# Side-chain changes in a nanobody against a Microbulbifer outer membrane protein

Target, an outer membrane protein from Microbulbifer: MKSTSLLAAALALVLGAGQAFADYEKGSIILRMGAGLVDPDDDSNWLRLDGTQLPDTRLYVDDGESATITGTWLFADHWGLGLLAAFPFNHDLKVSGLPDPAGGTPLGRINLGDTDQLPPTLTVQWFPVCVESWVQPYVGLGINYTTFMDENISRTANDYFMMVLGAQAGAHLKLDDSWGLAGELGIDIALGRESRWLVNAAVWYLDLDTEARIRFPTNFGRTVIKTDIDFDPWVYSVGIGYRF

Starting nanobody, numbered sequentially: EVQLVESGGGLVQPGGSLRLSCAASRFNISTYILYWVRQAPGKGLEWVSEIISIIDVKKYPDSVKGRFTISRDNAKNTLYLQMNSLRPEDTAVYYCAAHGVTVDSNGQFTRYDYRGQGTLVTVSS

Here is the predicted structure of the unmutated complex.
Amino acid sequence: MKSTSLLAAALALVLGAGQAFADYEKGSIILRMGAGLVDPDDDSNWLRLDGTQLPDTRLYVDDGESATITGTWLFADHWGLGLLAAFPFNHDLKVSGLPDPAGGTPLGRINLGDTDQLPPTLTVQWFPVCVESWVQPYVGLGINYTTFMDENISRTANDYFMMVLGAQAGAHLKLDDSWGLAGELGIDIALGRESRWLVNAAVWYLDLDTEARIRFPTNFGRTVIKTDIDFDPWVYSVGIGYRF
Amino acid sequence: EVQLVESGGGLVQPGGSLRLSCAASRFNISTYILYWVRQAPGKGLEWVSEIISIIDVKKYPDSVKGRFTISRDNAKNTLYLQMNSLRPEDTAVYYCAAHGVTVDSNGQFTRYDYRGQGTLVTVSS
Repeated sequence: MKSTSLLAAALALVLGAGQAFADYEKGSIILRMGAGLVDPDDDSNWLRLDGTQLPDTRLYVDDGESATITGTWLFADHWGLGLLAAFPFNHDLKVSGLPDPAGGTPLGRINLGDTDQLPPTLTVQWFPVCVESWVQPYVGLGINYTTFMDENISRTANDYFMMVLGAQAGAHLKLDDSWGLAGELGIDIALGRESRWLVNAAVWYLDLDTEARIRFPTNFGRTVIKTDIDFDPWVYSVGIGYRF
Repeated sequence: EVQLVESGGGLVQPGGSLRLSCAASRFNISTYILYWVRQAPGKGLEWVSEIISIIDVKKYPDSVKGRFTISRDNAKNTLYLQMNSLRPEDTAVYYCAAHGVTVDSNGQFTRYDYRGQGTLVTVSS
């Protein structure tokens, strides 16, 4: 399933809707577009090669940037249903602690590859201030579903697998989907006391855990390297929105 | 020049044991992937055992699992294959082999594969 058709449908609904309520009251719809940053607070356990632990190894996840589309539907005064959507975030992956084929100390961080991910997140949002306020802070609590796609292994990592670990062909990387809790804090500020245009800033904290699996063929069958990764990212977004 | 020399082959009765040795010269086995392969008369090569030395991971096919044990002695730069509960179908020429990695001055990895001349194991009454 491609995320682009869902984002296009959401955008088309924004462009076609011209009858939204004037303030943050029941029935109001706010749509926002912005720049997003996913900043993982990543942690992993040791890599396991066919069940054998590789001591002091760790997988790292770099920040990812993309465009966001967020929305709020106020189903009651002061209460909304929020959606975080985005174009895929690309995250570089690195691994440390692999044994050096020349001997001595283990290798430092080497490039493992990259992945794209989509972290759609649904929250119930509370808007504590008056519905007429031109400044609308909010908090949310909800669920995150994250899916990974376009996982790639770098040439450097494939060379290591082939040369040092007996891989006979390029390795394949897979990360599992995740479901988790999400917290949200955000603010909408109208661009004028009666303007329907606004600026938004928001932050989410996502409970996002996955398992990375690297598979490659060897002379004695398929080898699997596994590690469990806590992404647990802070997601930031700033952008411009419209209140219908 | 890199050399691998097998020894310890011979004639043994079914149910017996042998230990094959593979002495390596002019390279250090501690970071190599090391193998035993065998070739029975009139048959192709069969993988018998592997050790990924740098992480000390050992692998065996089902045909020998539980009967054969690969090991190494880094101080003697020697690879071993302990073969127990030998059967007539284990009769073959056994080769040790090594897969090594070198890094040139440009940072490029080069794979080298070496194989010994073999030692004959005959399991027969």

All structures and binding outcomes here are computed, and none has experimental support.

## Round 1: I33L/K59V

Binder I33 rests against target V164 and L165, while K59 salt-bridges target D50, touches F220 and hydrogen-bonds to T223. Of parent and variant, the better predicted binder is the parent, here the starting design.

The variant has no reliable pose. Losing lysine's polar contacts is a plausible cause, though I33L may contribute.

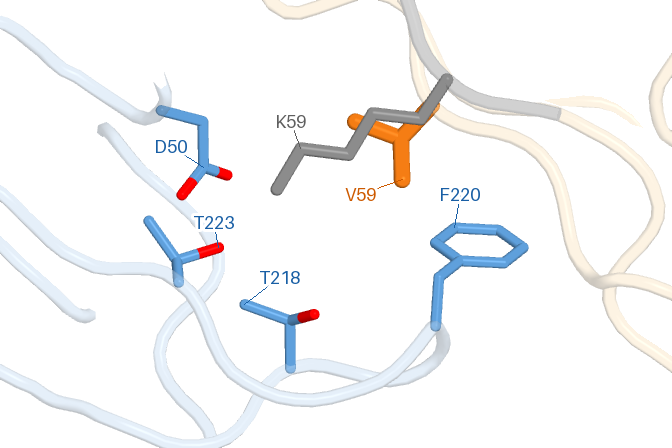
K59V near target D50, F220 and T223, with the old side chain gray, the new one orange and target residues blue. Throughout, dashed lines are the polar contacts of just the one model drawn; the description keeps to bonds found in a majority of the models.

## Round 2: E50W/Q108D/T110F

Binder E50 touches target F220, T110 grazes target M163, and Q108 has no steady partner. This variant is probably a worse binder, so the parent stays.

No dependable pose emerges to explain why. Tryptophan may be too bulky beside target F220.

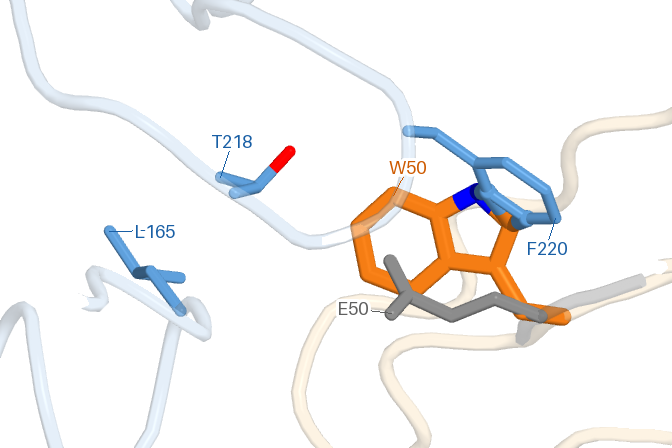
E50W with target L165, T218 and F220.

## Round 3: E50M/H99Q

Binder E50 lies against target F220, and H99 in CDR3 hydrogen-bonds to the target M163 backbone. Relative to the parent, the pair makes a better predicted binder and is carried forward.

The pose shifts. M50 keeps target F220, which binder I33 and Y35 now reach as K59 and P61 stop packing there. Q99 only brushes target G166 and N219, while binder R111 gains a hydrogen bond to the target M162 backbone. Methionine probably suits an aromatic neighbor better than a carboxylate does, but neither change is tested alone.

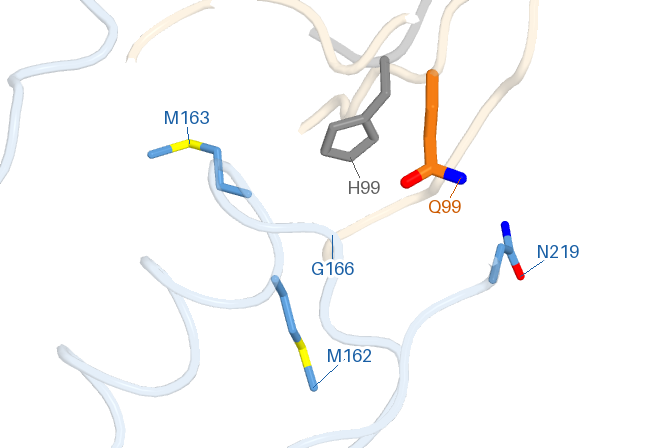
H99Q with target M162, M163, G166 and N219.

## Round 4: T31H/I52V

Binder T31 grazes target P101, and I52 in CDR2 contacts target L165. The pair is predicted to reduce affinity and is dropped.

H31 finds no steady partner, V52 only skims target V164 and L165, and binder R111 loses its backbone bond. Valine seems too short to cover this hydrophobic patch.

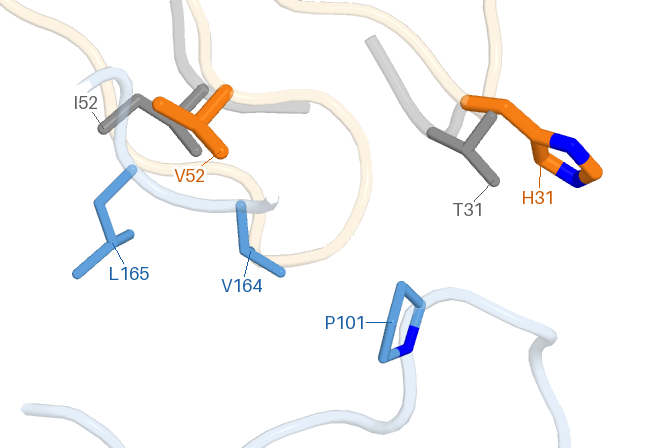
T31H/I52V with target P101, V164 and L165.

## Round 5: Y35M/I52W/I54Y

Binder Y35 touches target F220, I52 meets target L165, and I54 sits on target P99 and P101. The variant is predicted to bind more tightly and becomes the parent.

W52 spans target L49, L165, F220 and T223 and hydrogen-bonds to the L165 backbone. Y54 contacts target P101 and V164, bonding to the latter's backbone, and M35 touches target N219 and F220. The new aromatics likely help by combining broad nonpolar surfaces with hydrogen-bonding groups.

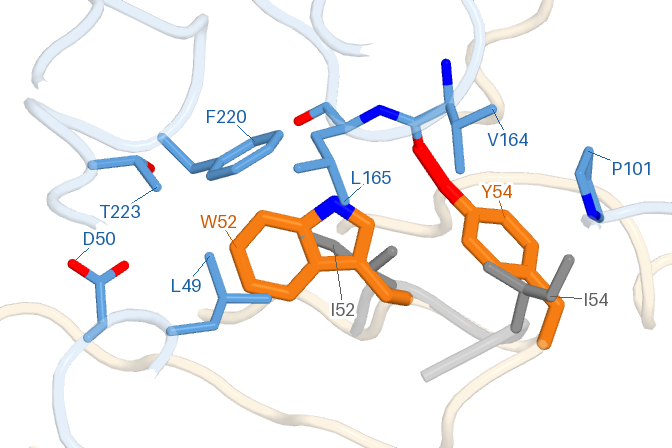
I52W/I54Y with target L49, P101, V164, L165, F220 and T223.

## Round 6: W52I/R111P

Binder W52 bridges target L49, L165, F220 and T223, while R111 bonds to the backbone of target M162 and A167. Under these changes, predicted affinity falls sharply, and the parent stays.

I52 hardly reaches target L49 and L165, and P111 has no steady contact. Losing the indole probably matters, although proline also removes hydrogen bonds and may distort CDR3.

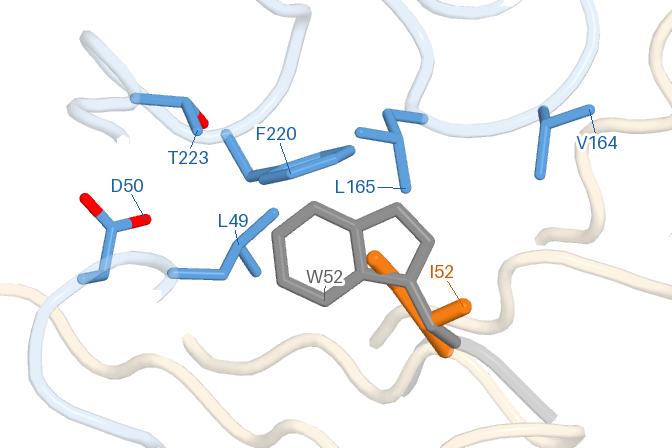
W52I with target L49, L165, F220 and T223.

## Round 7: V101Y/Y112K

In the binder's CDR3, V101 touches target M163, and Y112 has no steady partner. Between parent and variant, the prediction favors the variant, which becomes the new parent.

Y101 covers target P101, A102, M163 and V164 and hydrogen-bonds to the A102 backbone. Binder Y54 gains target P99, though R111 loses its bond to target A167. K112 makes no steady contact, so the tyrosine's longer reach is the likelier explanation.

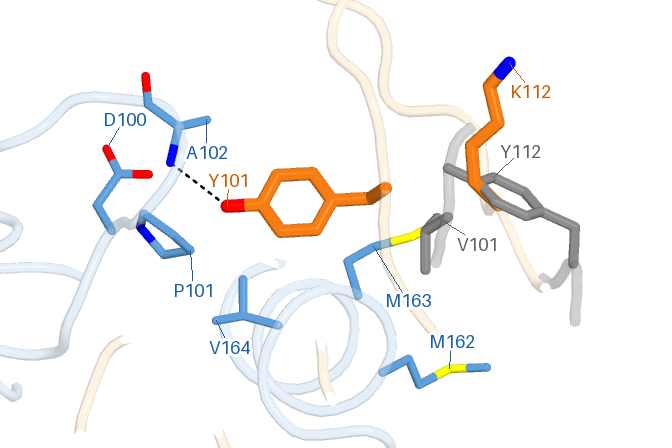
V101Y/Y112K with target P101, A102, M163 and V164.

## Round 8: M50Y/K59E

Binder M50 leans on target F220. K59 salt-bridges target D50 and hydrogen-bonds to T223 and the backbone of F220 and R222. The variant is predicted to be a much worse binder and is discarded.

It cannot be placed reliably. Glutamate would be expected to repel target D50, and tyrosine may crowd position 50, as suspected for tryptophan.

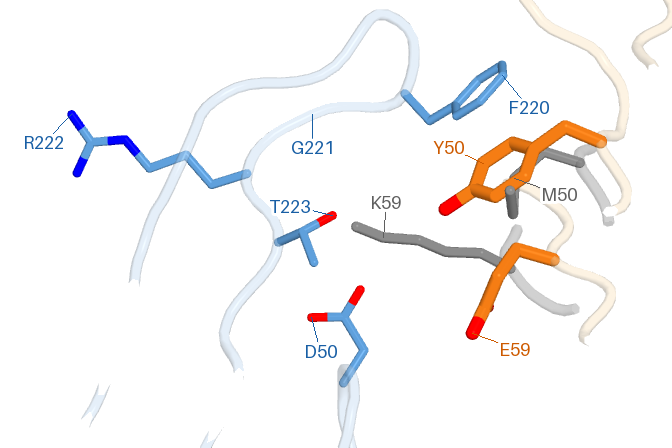
M50Y/K59E with target D50, F220, R222 and T223.

## Round 9: I33V/V57S/R111Y

Binder I33 contacts target L165 and F220, V57 meets target T52, and R111 now only grazes target M162 and A167. These changes make a far poorer predicted binder than the parent, which stays.

V33 retains only target F220, S57 skims target T52, and Y111 brushes target N219. Binder Y101 also stops packing against target P101 and A102. Trimming hydrophobic side chains may loosen the fit, though R111Y could share the blame.

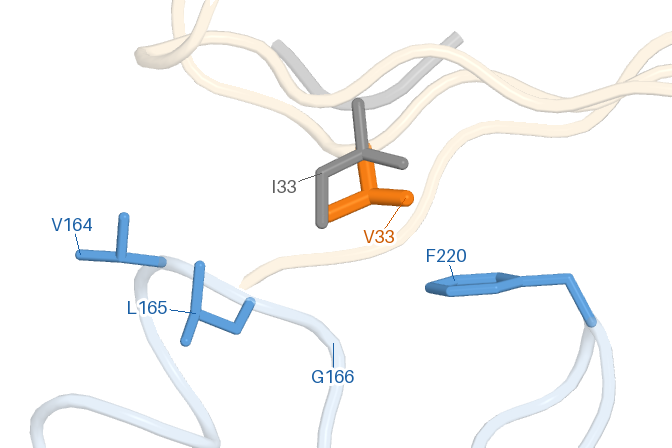
I33V with target V164, L165 and F220.

## Round 10: Q99T/Y101W

Binder Q99 now hydrogen-bonds to target N219, and Y101 links target P101 and A102 with M163 and V164. The pair is modelled as affinity-reducing and is not kept.

T99 has no steady contact. W101 lies against target M162 and M163, bonding to the M162 backbone, but leaves the target's P101 loop. That suggests aromatic bulk alone cannot replace tyrosine's geometry.

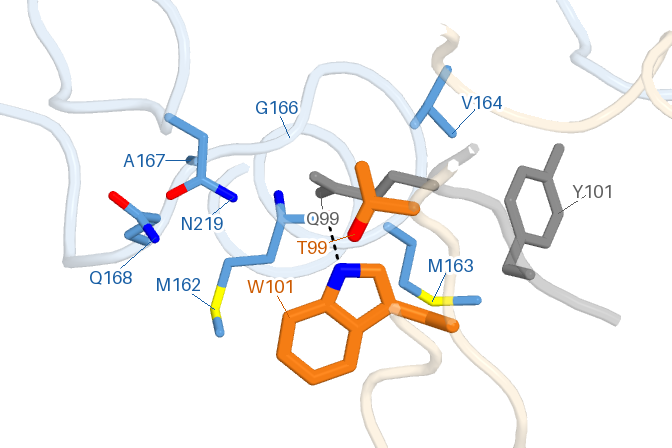
Q99T/Y101W with target M162, M163, V164 and N219.

## Round 11: I33M/Y101M

Binder I33 sits against target L165 and F220, while Y101 covers target P101, A102, M163 and V164. The variant is expected to bind far less tightly, so the parent stays.

Without a trustworthy pose, contacts cannot explain this. Flexible methionines may hold the surface less well, and M101 lacks tyrosine's hydroxyl.

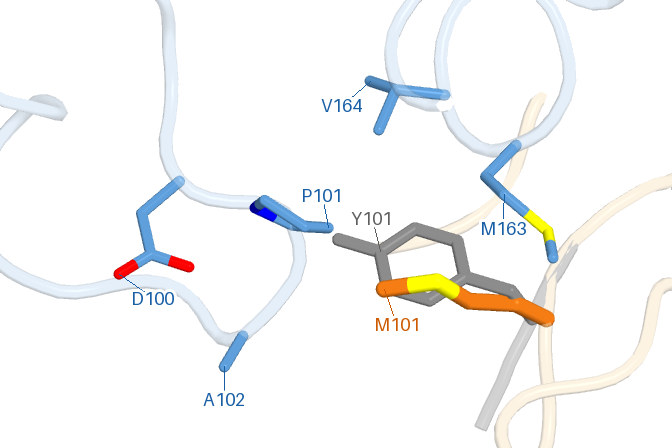
Y101M with target P101, A102, M163 and V164.

## Round 12: I33W/K59Y/Q99S

Binder I33 touches target L165 and F220, K59 pairs with target D50, and Q99 bonds to target N219. With these changes, computed affinity drops steeply, and the parent is retained.

The pose moves. W33 keeps its partners and adds a bond to the target V164 backbone, but binder M35 loses target N219 and F220, and S99 has no steady contact. Y59 hydrogen-bonds to target D50, probably a poor substitute for lysine's salt bridge and surrounding bonds.

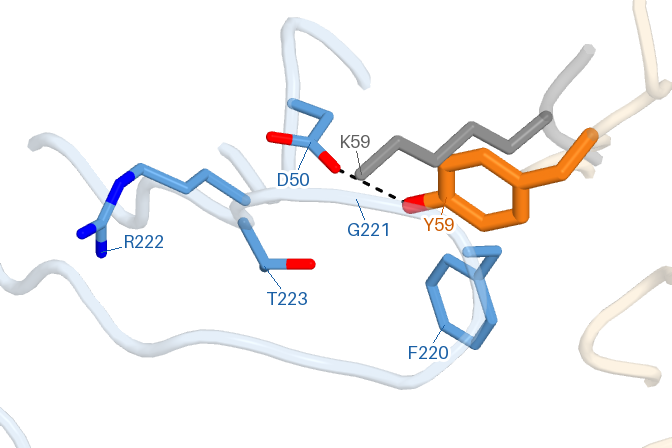
K59Y with target D50, F220, R222 and T223.

## Round 13: W52I/Y54V

Besides their nonpolar contacts, binder W52 and Y54 bond to the backbone of target L165 and V164, respectively. Of the two designs, the parent is by far the better predicted binder and stays.

I52 touches target V164 and L165, and V54 still meets target P99, P101 and V164, but the backbone bonds disappear. Small aliphatics apparently cannot replace these aromatics, consistent with round 6.

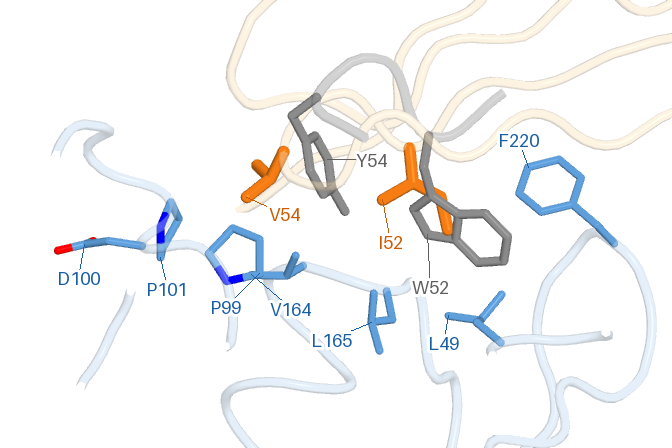
W52I/Y54V with target L49, P99, P101, V164, L165 and F220.

## Round 14: M50E/Y54I/Y101V

These changes restore starting residues where binder M50 touches target F220, Y54 bonds to target V164, and Y101 bonds to target A102. The variant is predicted to be a worse binder and is dropped.

E50 and I54 preserve their positions' packing partners, while V101 reaches only target M163. The tyrosines' backbone bonds vanish, and binder I33 and M35 leave target F220. These losses probably outweigh binder W52's added contacts with target G166 and T218.

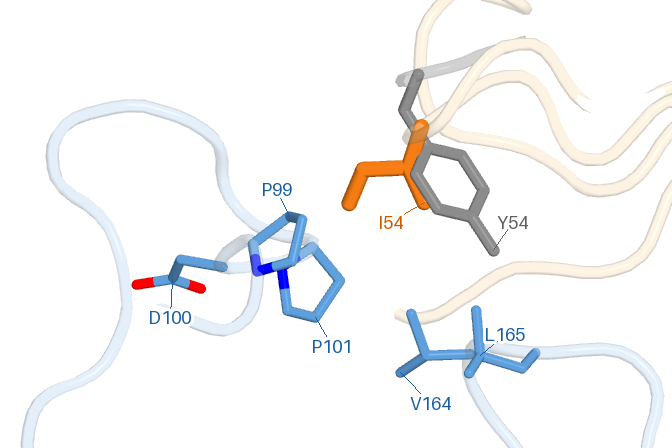
Y54I with target P99, P101 and V164.

## The resulting design

The best design combines rounds 3, 5 and 7 as Y35M/E50M/I52W/I54Y/H99Q/V101Y/Y112K. It is predicted to bind far better than the start, with moderate confidence in the modelled interface.

Its sequence: EVQLVESGGGLVQPGGSLRLSCAASRFNISTYILMWVRQAPGKGLEWVSMIWSYIDVKKYPDSVKGRFTISRDNAKNTLYLQMNSLRPEDTAVYYCAAQGYTVDSNGQFTRKDYRGQGTLVTVSS

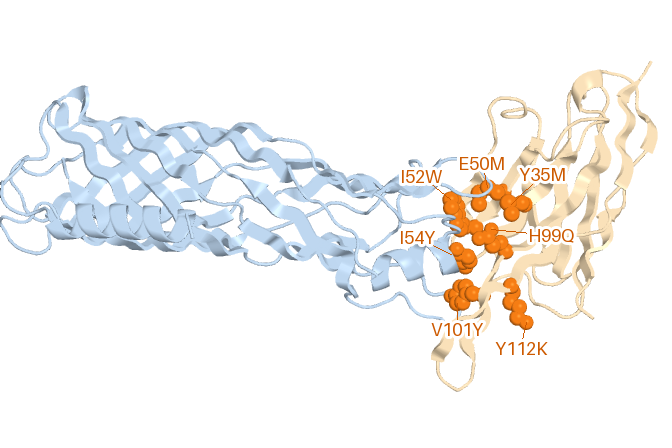
The final complex, with the target pale blue, the binder pale orange and changed side chains as orange spheres.

## What this target wants

The predictions favor aromatics that cover hydrophobic surface while hydrogen-bonding to the target backbone: binder W52 at target L165, Y54 at target V164, and Y101 at target A102. Around target F220, they favor medium-sized nonpolar residues, namely binder I33, M35 and M50. Polar anchoring comes from binder K59 at target D50 and Q99 at target N219.

They argue against shrinking binder position 52 or 54, removing the positive charge at 59, putting an aromatic at 50, or replacing I33 or Y101. Every round combines changes, so each single-position preference remains an inference.